# Designing a nanobody against a DUF2071 protein

The target is a DUF2071 domain-containing protein from Planococcaceae.

Target sequence: MNFQKGGRTMEKPWVMAQTWRNLVFLHWPISADALRPFIPSELAIDLYDGQAWIGVVPFIADHTRLRFFFPFPIAGNYRELNVRTYVRCNGRAGVYFFSLDADSLLAVKAASAGGFLPYRYARINSGSKGSRHLFTSRPAASIHGENFRMGFTPAAGILEASKLERWLTERYCLWTKPKAILYRVDIAHAPWRLQNVHIEIAENSLAPFLPAGWNAGQPLAHFSGVQKTRFYPPVKETM

Starting nanobody, numbered sequentially along the chain: EVQLVESGGGLVQAGGSLRLSCVASGITLNYGMNAWYRQPPGNERDWVATINGDDTYYADSVKGRFTVSRDNAKNTLYLQMNSLEPEDTATYYCWDLRNSIWGQGTLVTVSS

The predicted pose of the binder on its target:
Amino acid sequence: MNFQKGGRTMEKPWVMAQTWRNLVFLHWPISADALRPFIPSELAIDLYDGQAWIGVVPFIADHTRLRFFFPFPIAGNYRELNVRTYVRCNGRAGVYFFSLDADSLLAVKAASAGGFLPYRYARINSGSKGSRHLFTSRPAASIHGENFRMGFTPAAGILEASKLERWLTERYCLWTKPKAILYRVDIAHAPWRLQNVHIEIAENSLAPFLPAGWNAGQPLAHFSGVQKTRFYPPVKETM
Amino acid sequence: EVQLVESGGGLVQAGGSLRLSCVASGITLNYGMNAWYRQPPGNERDWVATINGDDTYYADSVKGRFTVSRDNAKNTLYLQMNSLEPEDTATYYCWDLRNSIWGQGTLVTVSS
């Protein structure tokens, strides 16, 4: 099903497409004050019931294609682990990424050209035994020490998403600010088909710039097996 | 080798000033997000100040007294600390978001 969220013009073609597989959304509430110093001043921190939220999102990226080489994929599958929060700008709700870890050097080099997106290379492993999945990310160099290790087991059945679940996941753009210029990238995807998921987080030292204990509580957790996405050309935001 | 090295700490009397430096090697601080943190004795590491592109942010406890800046030519982050108080006593660390790397710290002791 190809479904587009309203409010985005269809005049410009997409520039990159990907399929995201075995995606887990992990979400913790956090105060907006804890986030403000790490988010560009142009972006308002989006709140649900007075709380900001941190998203930690492991997945497999598959079938990456550029428009000039469609339908030919330009990279094999690779694993990704994002740390993000939710923001608003110019009447749009979207995502701001603190980091995007990937185990593909090609993806890291391409997406971080000119410092455009904060991609980092990481050693990421994933696999399954029966219905249980494992996802592990470790630093490629000893310098940052950010580790993540999680087991998860998706439950059967597609949820009827709650208001909060839609607010967290139904995001259709990102912002990034390389070299002091704010850009928006519009993203098209169908509404998320979310499932409940049982998780066990054995290690999570991500986002060490946040206050100690930000990740101590049980996160909200959701699974989605497959999502097709398209990314549109970057647009310089004017304020 | 990627590293951040802090310097400029020491003993100072209340009301005094210090300037901390953090020299980066193996990475470039230009336009990145860099921050200062401090860890008072026996306590958790606290956020002090952030420079993010052209934007600066300060913890309420240091606002108006501390100034964060960056010299791209020297690949160095600075923290100018004025009107120091005994409560500012801590080991100060610099941090780079992109590479998620900490320095080893420089001790600041403010005597009354």
């Amino acid at each position: 099903m190809n479904f587009q969220k309203g409010g985005r013009t269809m005049e410009k073609p997409w520039v990159m497409a990907q399929t995201w597989r075995n995606l887990v959304f992990l979400h913790w509430p956090i105060s907006a004050d804890a986030l403000r110093p790490f988010i560009p001043s142009e972006l308002a921190i989006d709140l649900y019931d007075g709380q900001a939220w941190i998203g930690v999102v492991p997945f497999i990226a598959d079938h990456t294609r550029l428009r000039f080489f469609f339908p030919f994929p330009i990279a094999g599958n690779y694993r990704e682990l994002n740390v993000r929060t939710y923001v608003r700008c110019n009447g749009r709700a979207g995502v701001y990424f603190f980091s995007l870890d990937a185990d593909s050097l090609l993806a890291v080099k391409a997406a971080s050209a000119g410092g455009f997106l904060p991609y980092r290379y990481a050693r990421i492993n994933s696999g399954s035994k029966g219905s249980r999945h494992l996802f592990t990310s470790r630093p490629a160099a000893s310098i940052h020490g950010e580790n993540f290790r999680m087991g998860f087991t998706p439950a059967a059945g597609i949820l009827e998403a709650s208001k909060l679940e839609r607010w967290l996941t139904e995001r259709y753009c990102l912002w990034t600010k390389p070299k002091a210029i704010l850009y928006r990238v519009d993203i098209a995807h169908a509404p998320w088909r979310l499932q409940n998921v049982h998780i066990e987080i054995a290690e999570n030292s991500l986002a060490p710039f946040l206050p100690a204990g930000w990740n101590a509580g049980q996160p909200l957790a959701h699974f989605s097996g497959v999502q097709k996405t398209r990314f549109y050309p970057p647009v310089k935001e004017t304020m | 080798e990627v590293q951040l090295v802090e310097s400029g700490g020491g003993l100072v009397q209340a009301g005094g000033s210090l300037r901390l430096s953090c020299v980066a090697s193996g990475i470039t601080l230009n336009y990145g997000m860099n921050a200062w943190y401090r860890q008072p004795p026996g306590n958790e590491r606290d956020w002090v100040a952030t420079i993010n592109g052209d934007d600066t942010y300060y913890a309420d406890s240091v606002k108006g007294r501390f100034t964060v800046s960056r010299d791209n030519a020297k690949n160095t982050l600075y923290l100018q600390m004025n009107s120091l108080e005994p409560e500012d006593t801590a080991t100060y660390y610099c941090w780079d978001l992109r590479n998620s790397i900490w320095g080893q710290g420089t001790l600041v002791t403010v005597s009354s």

Every structure and binding outcome here is a computational prediction, not a measurement.

## Y57M/S100D

Does Y57M/S100D do anything to binding at all? Yes, it is predicted to weaken it greatly compared with the starting nanobody, which stays the reference, the best design so far.

In the reference, Y57 in the binder's CDR2 loop rests against target R36 and P37 and hydrogen-bonds to the I39 backbone. S100 in CDR3 touches target H144 and hydrogen-bonds to E146. Methionine lacks tyrosine's ring and hydroxyl, and aspartate could repel E146. The new design has no reliable bound position, however, so these explanations remain guesses.

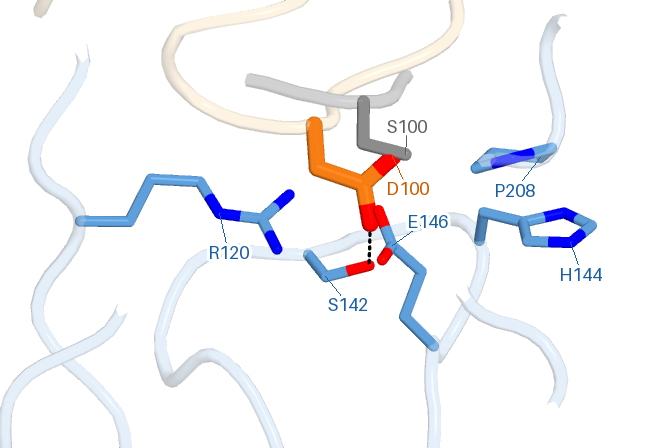
S100D is shown with target H144 and E146, with the old side chain gray, the new one orange and target residues blue. The close-ups each come from a single predicted structure, whose polar contacts are dashed; the text counts only contacts that most of the models share.

## Y57I/R98S

Would you expect Y57I/R98S to destabilise the binder–target complex? Yes, the complex is predicted to be far less stable.

Binder I57 still meets target R36 and P37 but loses the hydrogen bond to I39. In CDR3, R98 lies against target P118, whereas the short serine only grazes R120. Binder W95 also loses target P208. New contacts from binder W47 and T50 apparently cannot compensate, and either swap could be responsible.

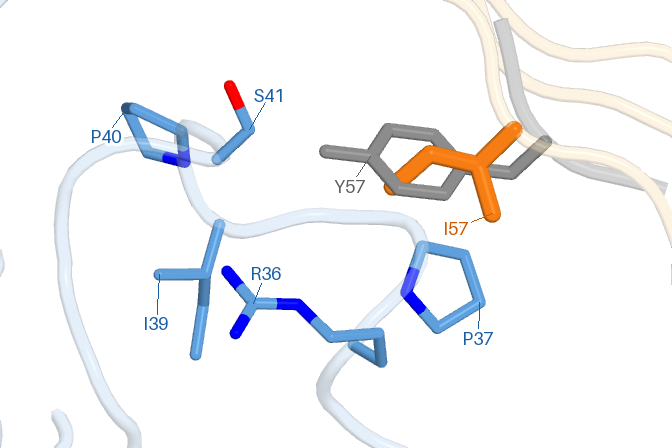
Y57I is shown with target R36, P37 and I39.

## Y31K/Y57R

What does Y31K/Y57R do to the strength of the complex? It weakens it sharply, according to the prediction.

Y31 in the binder's CDR1 leans on target K179, while its lysine replacement finds no lasting partner. Binder R57 hydrogen-bonds to the backbone of target R36 and I39 and touches S41, but brings its charge close to that of R36. Both swaps put a positive group where the target already has one, so repulsion may outweigh the hydrogen bonds.

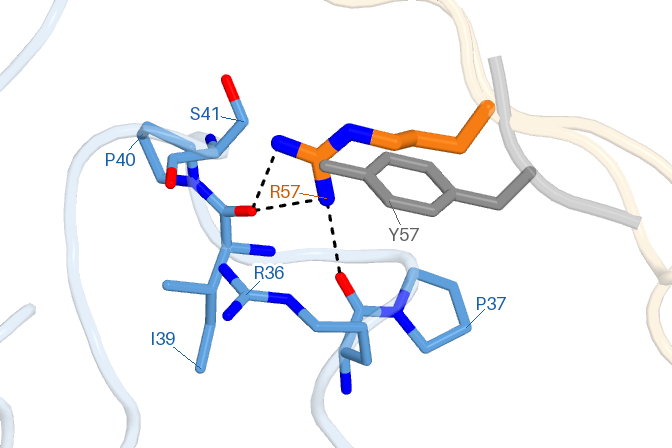
Y57R is shown with target R36, I39 and S41.

## W95M

Is W95M beneficial, detrimental or neutral? It is predicted to be beneficial, and this design becomes the reference.

Tryptophan at this CDR3 position covers target P208 and F209, while methionine keeps only F209. Elsewhere, binder W47 and L97 gain contact with target F38, and binder I101 with H144. The smaller, flexible side chain may let its neighbours settle closer in this particular design.

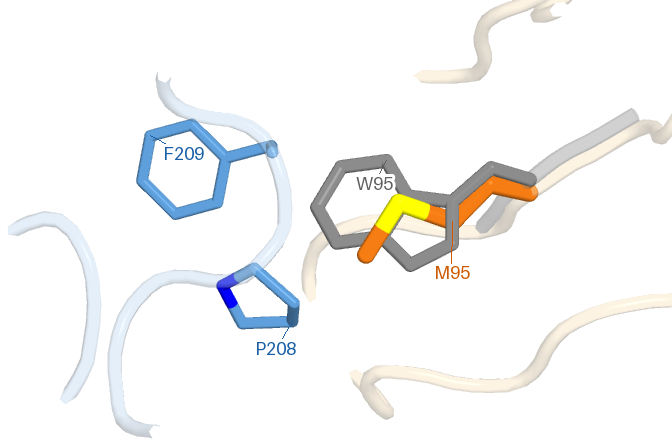
W95M is shown with target P208 and F209.

## L97F

Does L97F change binding at all? Yes, modelled binding is weaker than for the reference, which carries M95.

Leucine at this CDR3 position touches target F38 and F209, and so does phenylalanine. The contacts therefore do not explain the loss. Leucine's compact, branched shape may simply fit better between these rings.

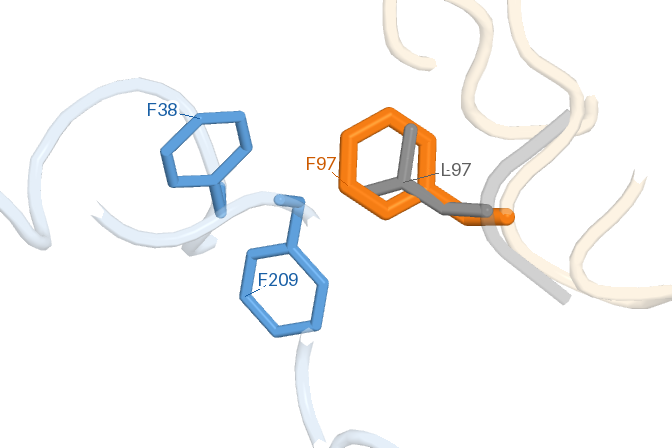
L97F is shown with target F38 and F209.

## Y31S/L97M

Would you expect Y31S/L97M to destabilise the complex? Yes, the prediction is a less stable complex.

Binder S31 keeps the contact with target K179. M97 retains target F38 and F209 and also reaches target F98, while binder I101 loses H144. An extra hydrophobic partner is no guarantee of improvement. The result fits a preference for leucine at 97, though the smaller residue at 31 could also contribute.

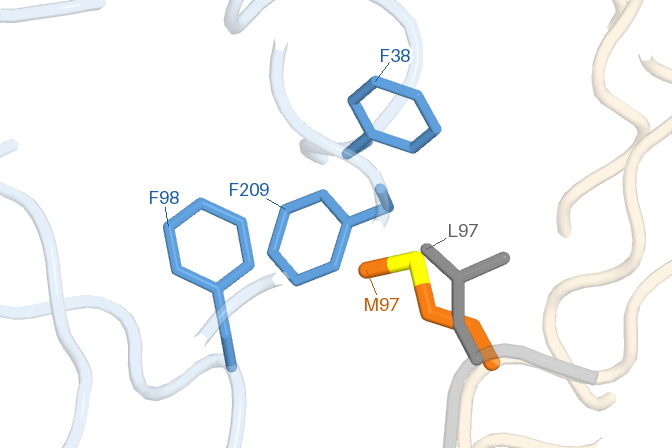
L97M is shown with target F38, F98 and F209.

## N99P/S100K

What does N99P/S100K do to the strength of the complex? It is predicted to weaken it greatly.

N99 in the binder's CDR3 only brushes target S142 and I143, and proline makes no consistent contact. K100 replaces serine's hydrogen bond to target E146 with a salt bridge and touches F209, but also approaches the positive R120.

The binder shifts. Its M33 gains target I39 and P40 and its R45 bonds to H144, but D55 loses its hydrogen bonds to target S41 and M95 leaves F209. Either proline's rigid backbone or lysine's length and charge could drive this rearrangement.

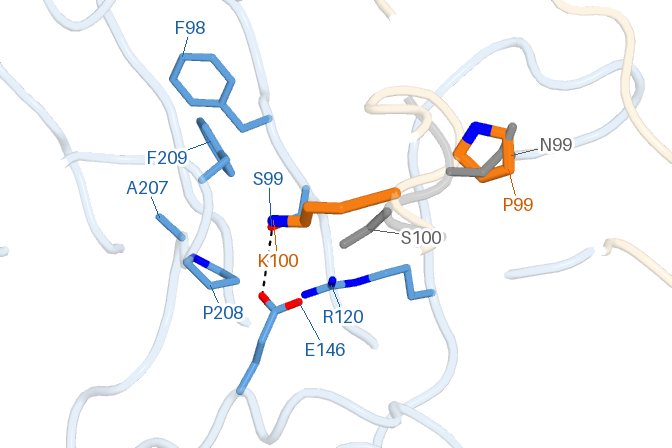
N99P/S100K is shown with target R120, E146 and F209, with the old binder laid onto the new pose.

## Y31W/S100L

Which label suits Y31W/S100L: beneficial, detrimental or neutral? Detrimental, by prediction.

Binder W31 touches target K179, as tyrosine does. L100 cannot hydrogen-bond to target E146 and instead lies against target S99, R120 and F209. The binder shifts again: its M33 gains target P40, but R98 loses P118 and a hydrogen bond to the L117 backbone, and D55 loses its bond to the S41 backbone. A bulky, nonpolar residue seems ill-suited to position 100, although the tryptophan's share is unknown.

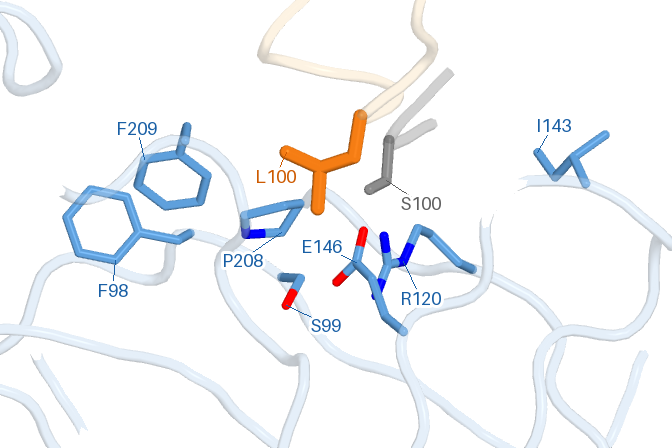
S100L is shown with target S99, R120, E146 and F209.

## R98F/S100D

Does R98F/S100D affect binding? Yes, predicted binding is much weaker.

Binder F98 spreads over target P118, Y119 and R120, but its ring cannot reproduce arginine's hydrogen bond to the L117 backbone. D100 touches target P208 and loses E146, as might be expected of like charges. Binder Y57 gains a bond to the target S41 backbone, while I101 loses H144. Giving up hydrogen-bond donors in CDR3 probably costs more than the ring's packing repays.

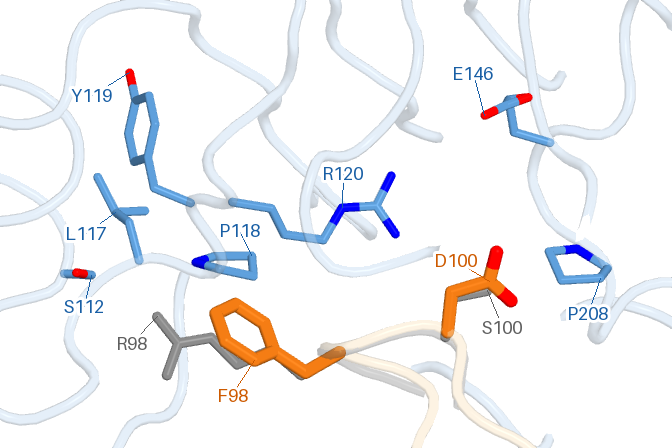
R98F/S100D is shown with target L117, P118, Y119, R120, E146 and P208.

## R98E/S100N

Would you expect R98E/S100N to destabilise the complex? Yes, the modelled complex is far less stable.

Binder E98 loses target L117 and P118 and only skims R120. A negatively charged glutamate cannot donate a hydrogen bond to a backbone carbonyl as arginine can. N100 keeps the bond to target E146 and adds contact with P208. Elsewhere, binder D55, M95 and I101 lose their holds on the target's S41 backbone, F209 and H144, respectively.

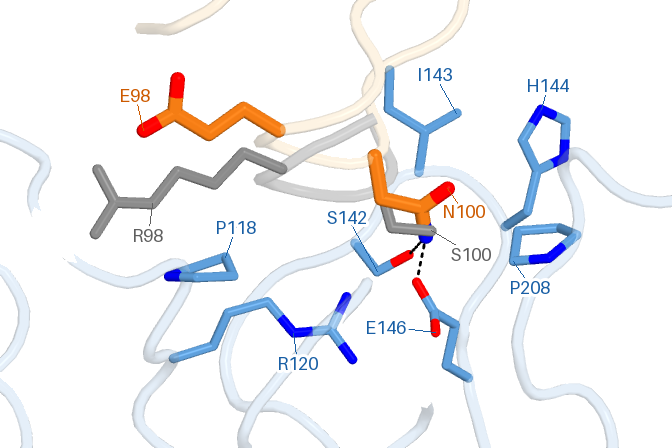
R98E/S100N is shown with target P118, R120, E146 and P208.

## Y31F/Y57D

What does Y31F/Y57D do to the strength of the complex? The prediction is that it weakens it.

Binder F31 keeps target K179 and adds G114 and G115. D57 makes only glancing contact with target R36 and P37 and loses the bond to I39, while binder I101 loses H144. Aspartate's charge might seem to suit R36, but tyrosine's broad ring probably matters more. Every replacement at 57 has accompanied a loss, though always alongside another swap.

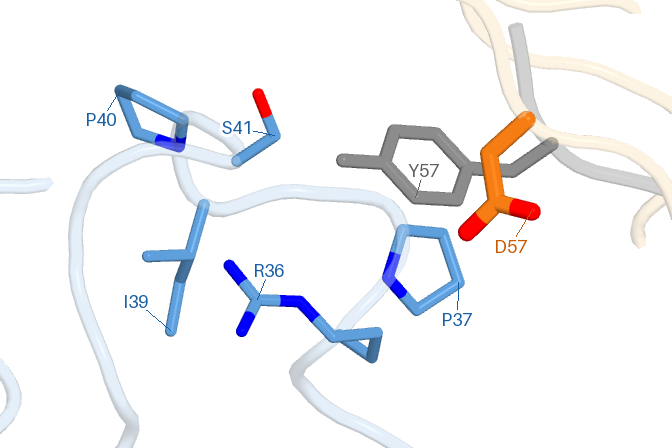
Y57D is shown with target R36, P37 and I39.

## S100N

Is S100N beneficial, detrimental or neutral? It is computed to be detrimental.

Binder N100 keeps the hydrogen bond to target E146, adds one to the H144 backbone and touches P208. However, binder R98 loses its bond to the target L117 backbone. Even a modestly larger residue may disturb the loop, suggesting that serine's small size matters as well as its hydroxyl. The heavier loss with R98E/S100N implies that R98E carries a cost of its own.

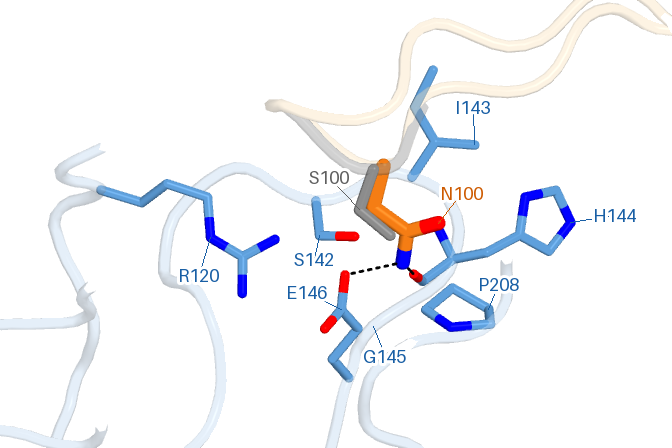
S100N is shown with target H144, E146 and P208.

## Y31R/T50F

Does Y31R/T50F do anything to binding? Yes, it is expected to weaken it severely.

In the reference, binder Y31 meets target K179, and T50 in CDR2 sits against target P37. Arginine could repel K179, and phenylalanine may be too large for the space beside P37. This design cannot be placed on the target with confidence, so neither idea can be checked against contacts.

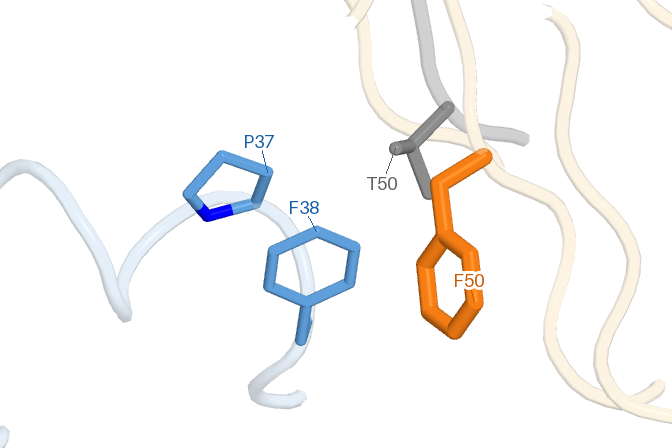
T50F is shown with target P37 and F38.

## Y31D/M33V

Would you expect Y31D/M33V to destabilise the complex? No, it is predicted to stabilise it, and both swaps join M95 in the new reference.

Binder D31 has only faint contact with target K179, though its charge is complementary. V33, also in CDR1, keeps methionine's contact with target F38 using a shorter side chain. Binder V2 gains target I143, while W47 loses F38 and D55 loses its bond to the S41 backbone. The contacts do not clearly explain the gain. Charge attraction or a neater fit could contribute, but neither swap is tested alone.

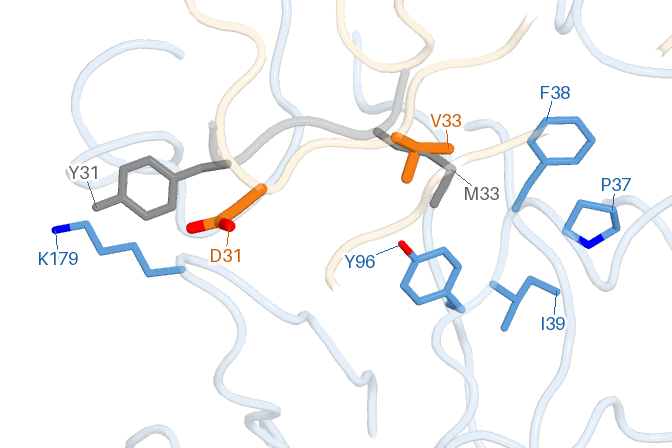
Y31D/M33V is shown with target F38 and K179.

## N30D/M95W

What does N30D/M95W do to the strength of the complex? It is predicted to strengthen it, and both swaps are carried forward.

Binder position 30 in CDR1 has no persistent target contact as either asparagine or aspartate. Restoring W95 recovers target P208 alongside F209. Binder N52 gains hydrogen bonds to the backbone of target P37 and I39, while V2 loses I143 and L97 loses F38.

Since W95M helped earlier, the better residue at 95 may depend on the surrounding sequence. Alternatively, N30D may supply the gain indirectly.

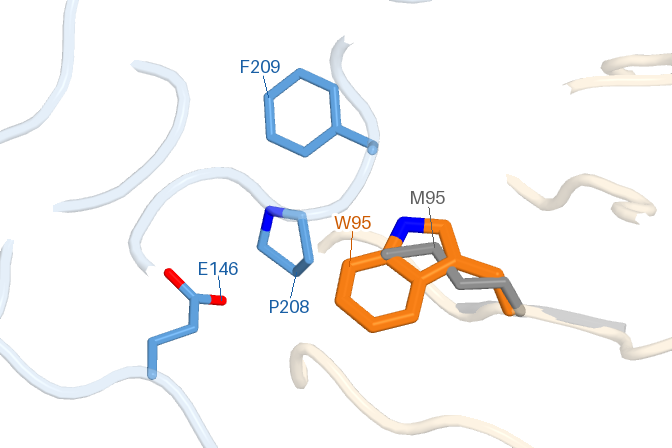
M95W is shown with target P208 and F209.

## The final design

The best design overall is N30D/Y31D/M33V, with the original W95 restored. Its predicted binding is far better than the starting nanobody's, and its interface is modelled with confidence.

Final sequence: EVQLVESGGGLVQAGGSLRLSCVASGITLDDGVNAWYRQPPGNERDWVATINGDDTYYADSVKGRFTVSRDNAKNTLYLQMNSLEPEDTATYYCWDLRNSIWGQGTLVTVSS

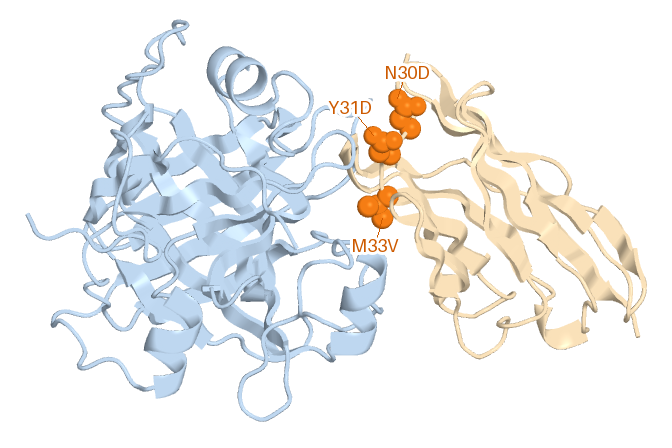
The final complex is shown with the target pale blue, the binder pale orange and side chains that differ from the start as orange spheres.

## What the predictions favor

The predictions favor hydrophobic cover for target P208 and F209. Binder W95, L97 and framework Y37 and W102 provide it, with Y37 also hydrogen-bonding to the F209 backbone. Position 95 accepts tryptophan or methionine, while leucine beats phenylalanine at 97.

Along target R36 to S41, the favored design sets binder V33, W47, T50 and Y57 against R36, P37 and F38, while N52 and D55 supply hydrogen bonds. Tyrosine at 57 and a small residue at 50 look safest, although that evidence comes from paired swaps.

In CDR3, the predictions favor R98, which rests on target P118 and bonds to the L117 and Y119 backbone. They also favor a small hydrogen-bond donor, S100, facing target E146, with I101 against target I143. Near target K179, the preferred CDR1 combines D30, D31 and V33, whose separate contributions are unresolved.

The results argue against positive charge at binder 31 or 57, removing the arginine at 98, and larger or charged residues at 100. Added contacts alone do not make a better design, since several swaps gain partners and still lower predicted binding.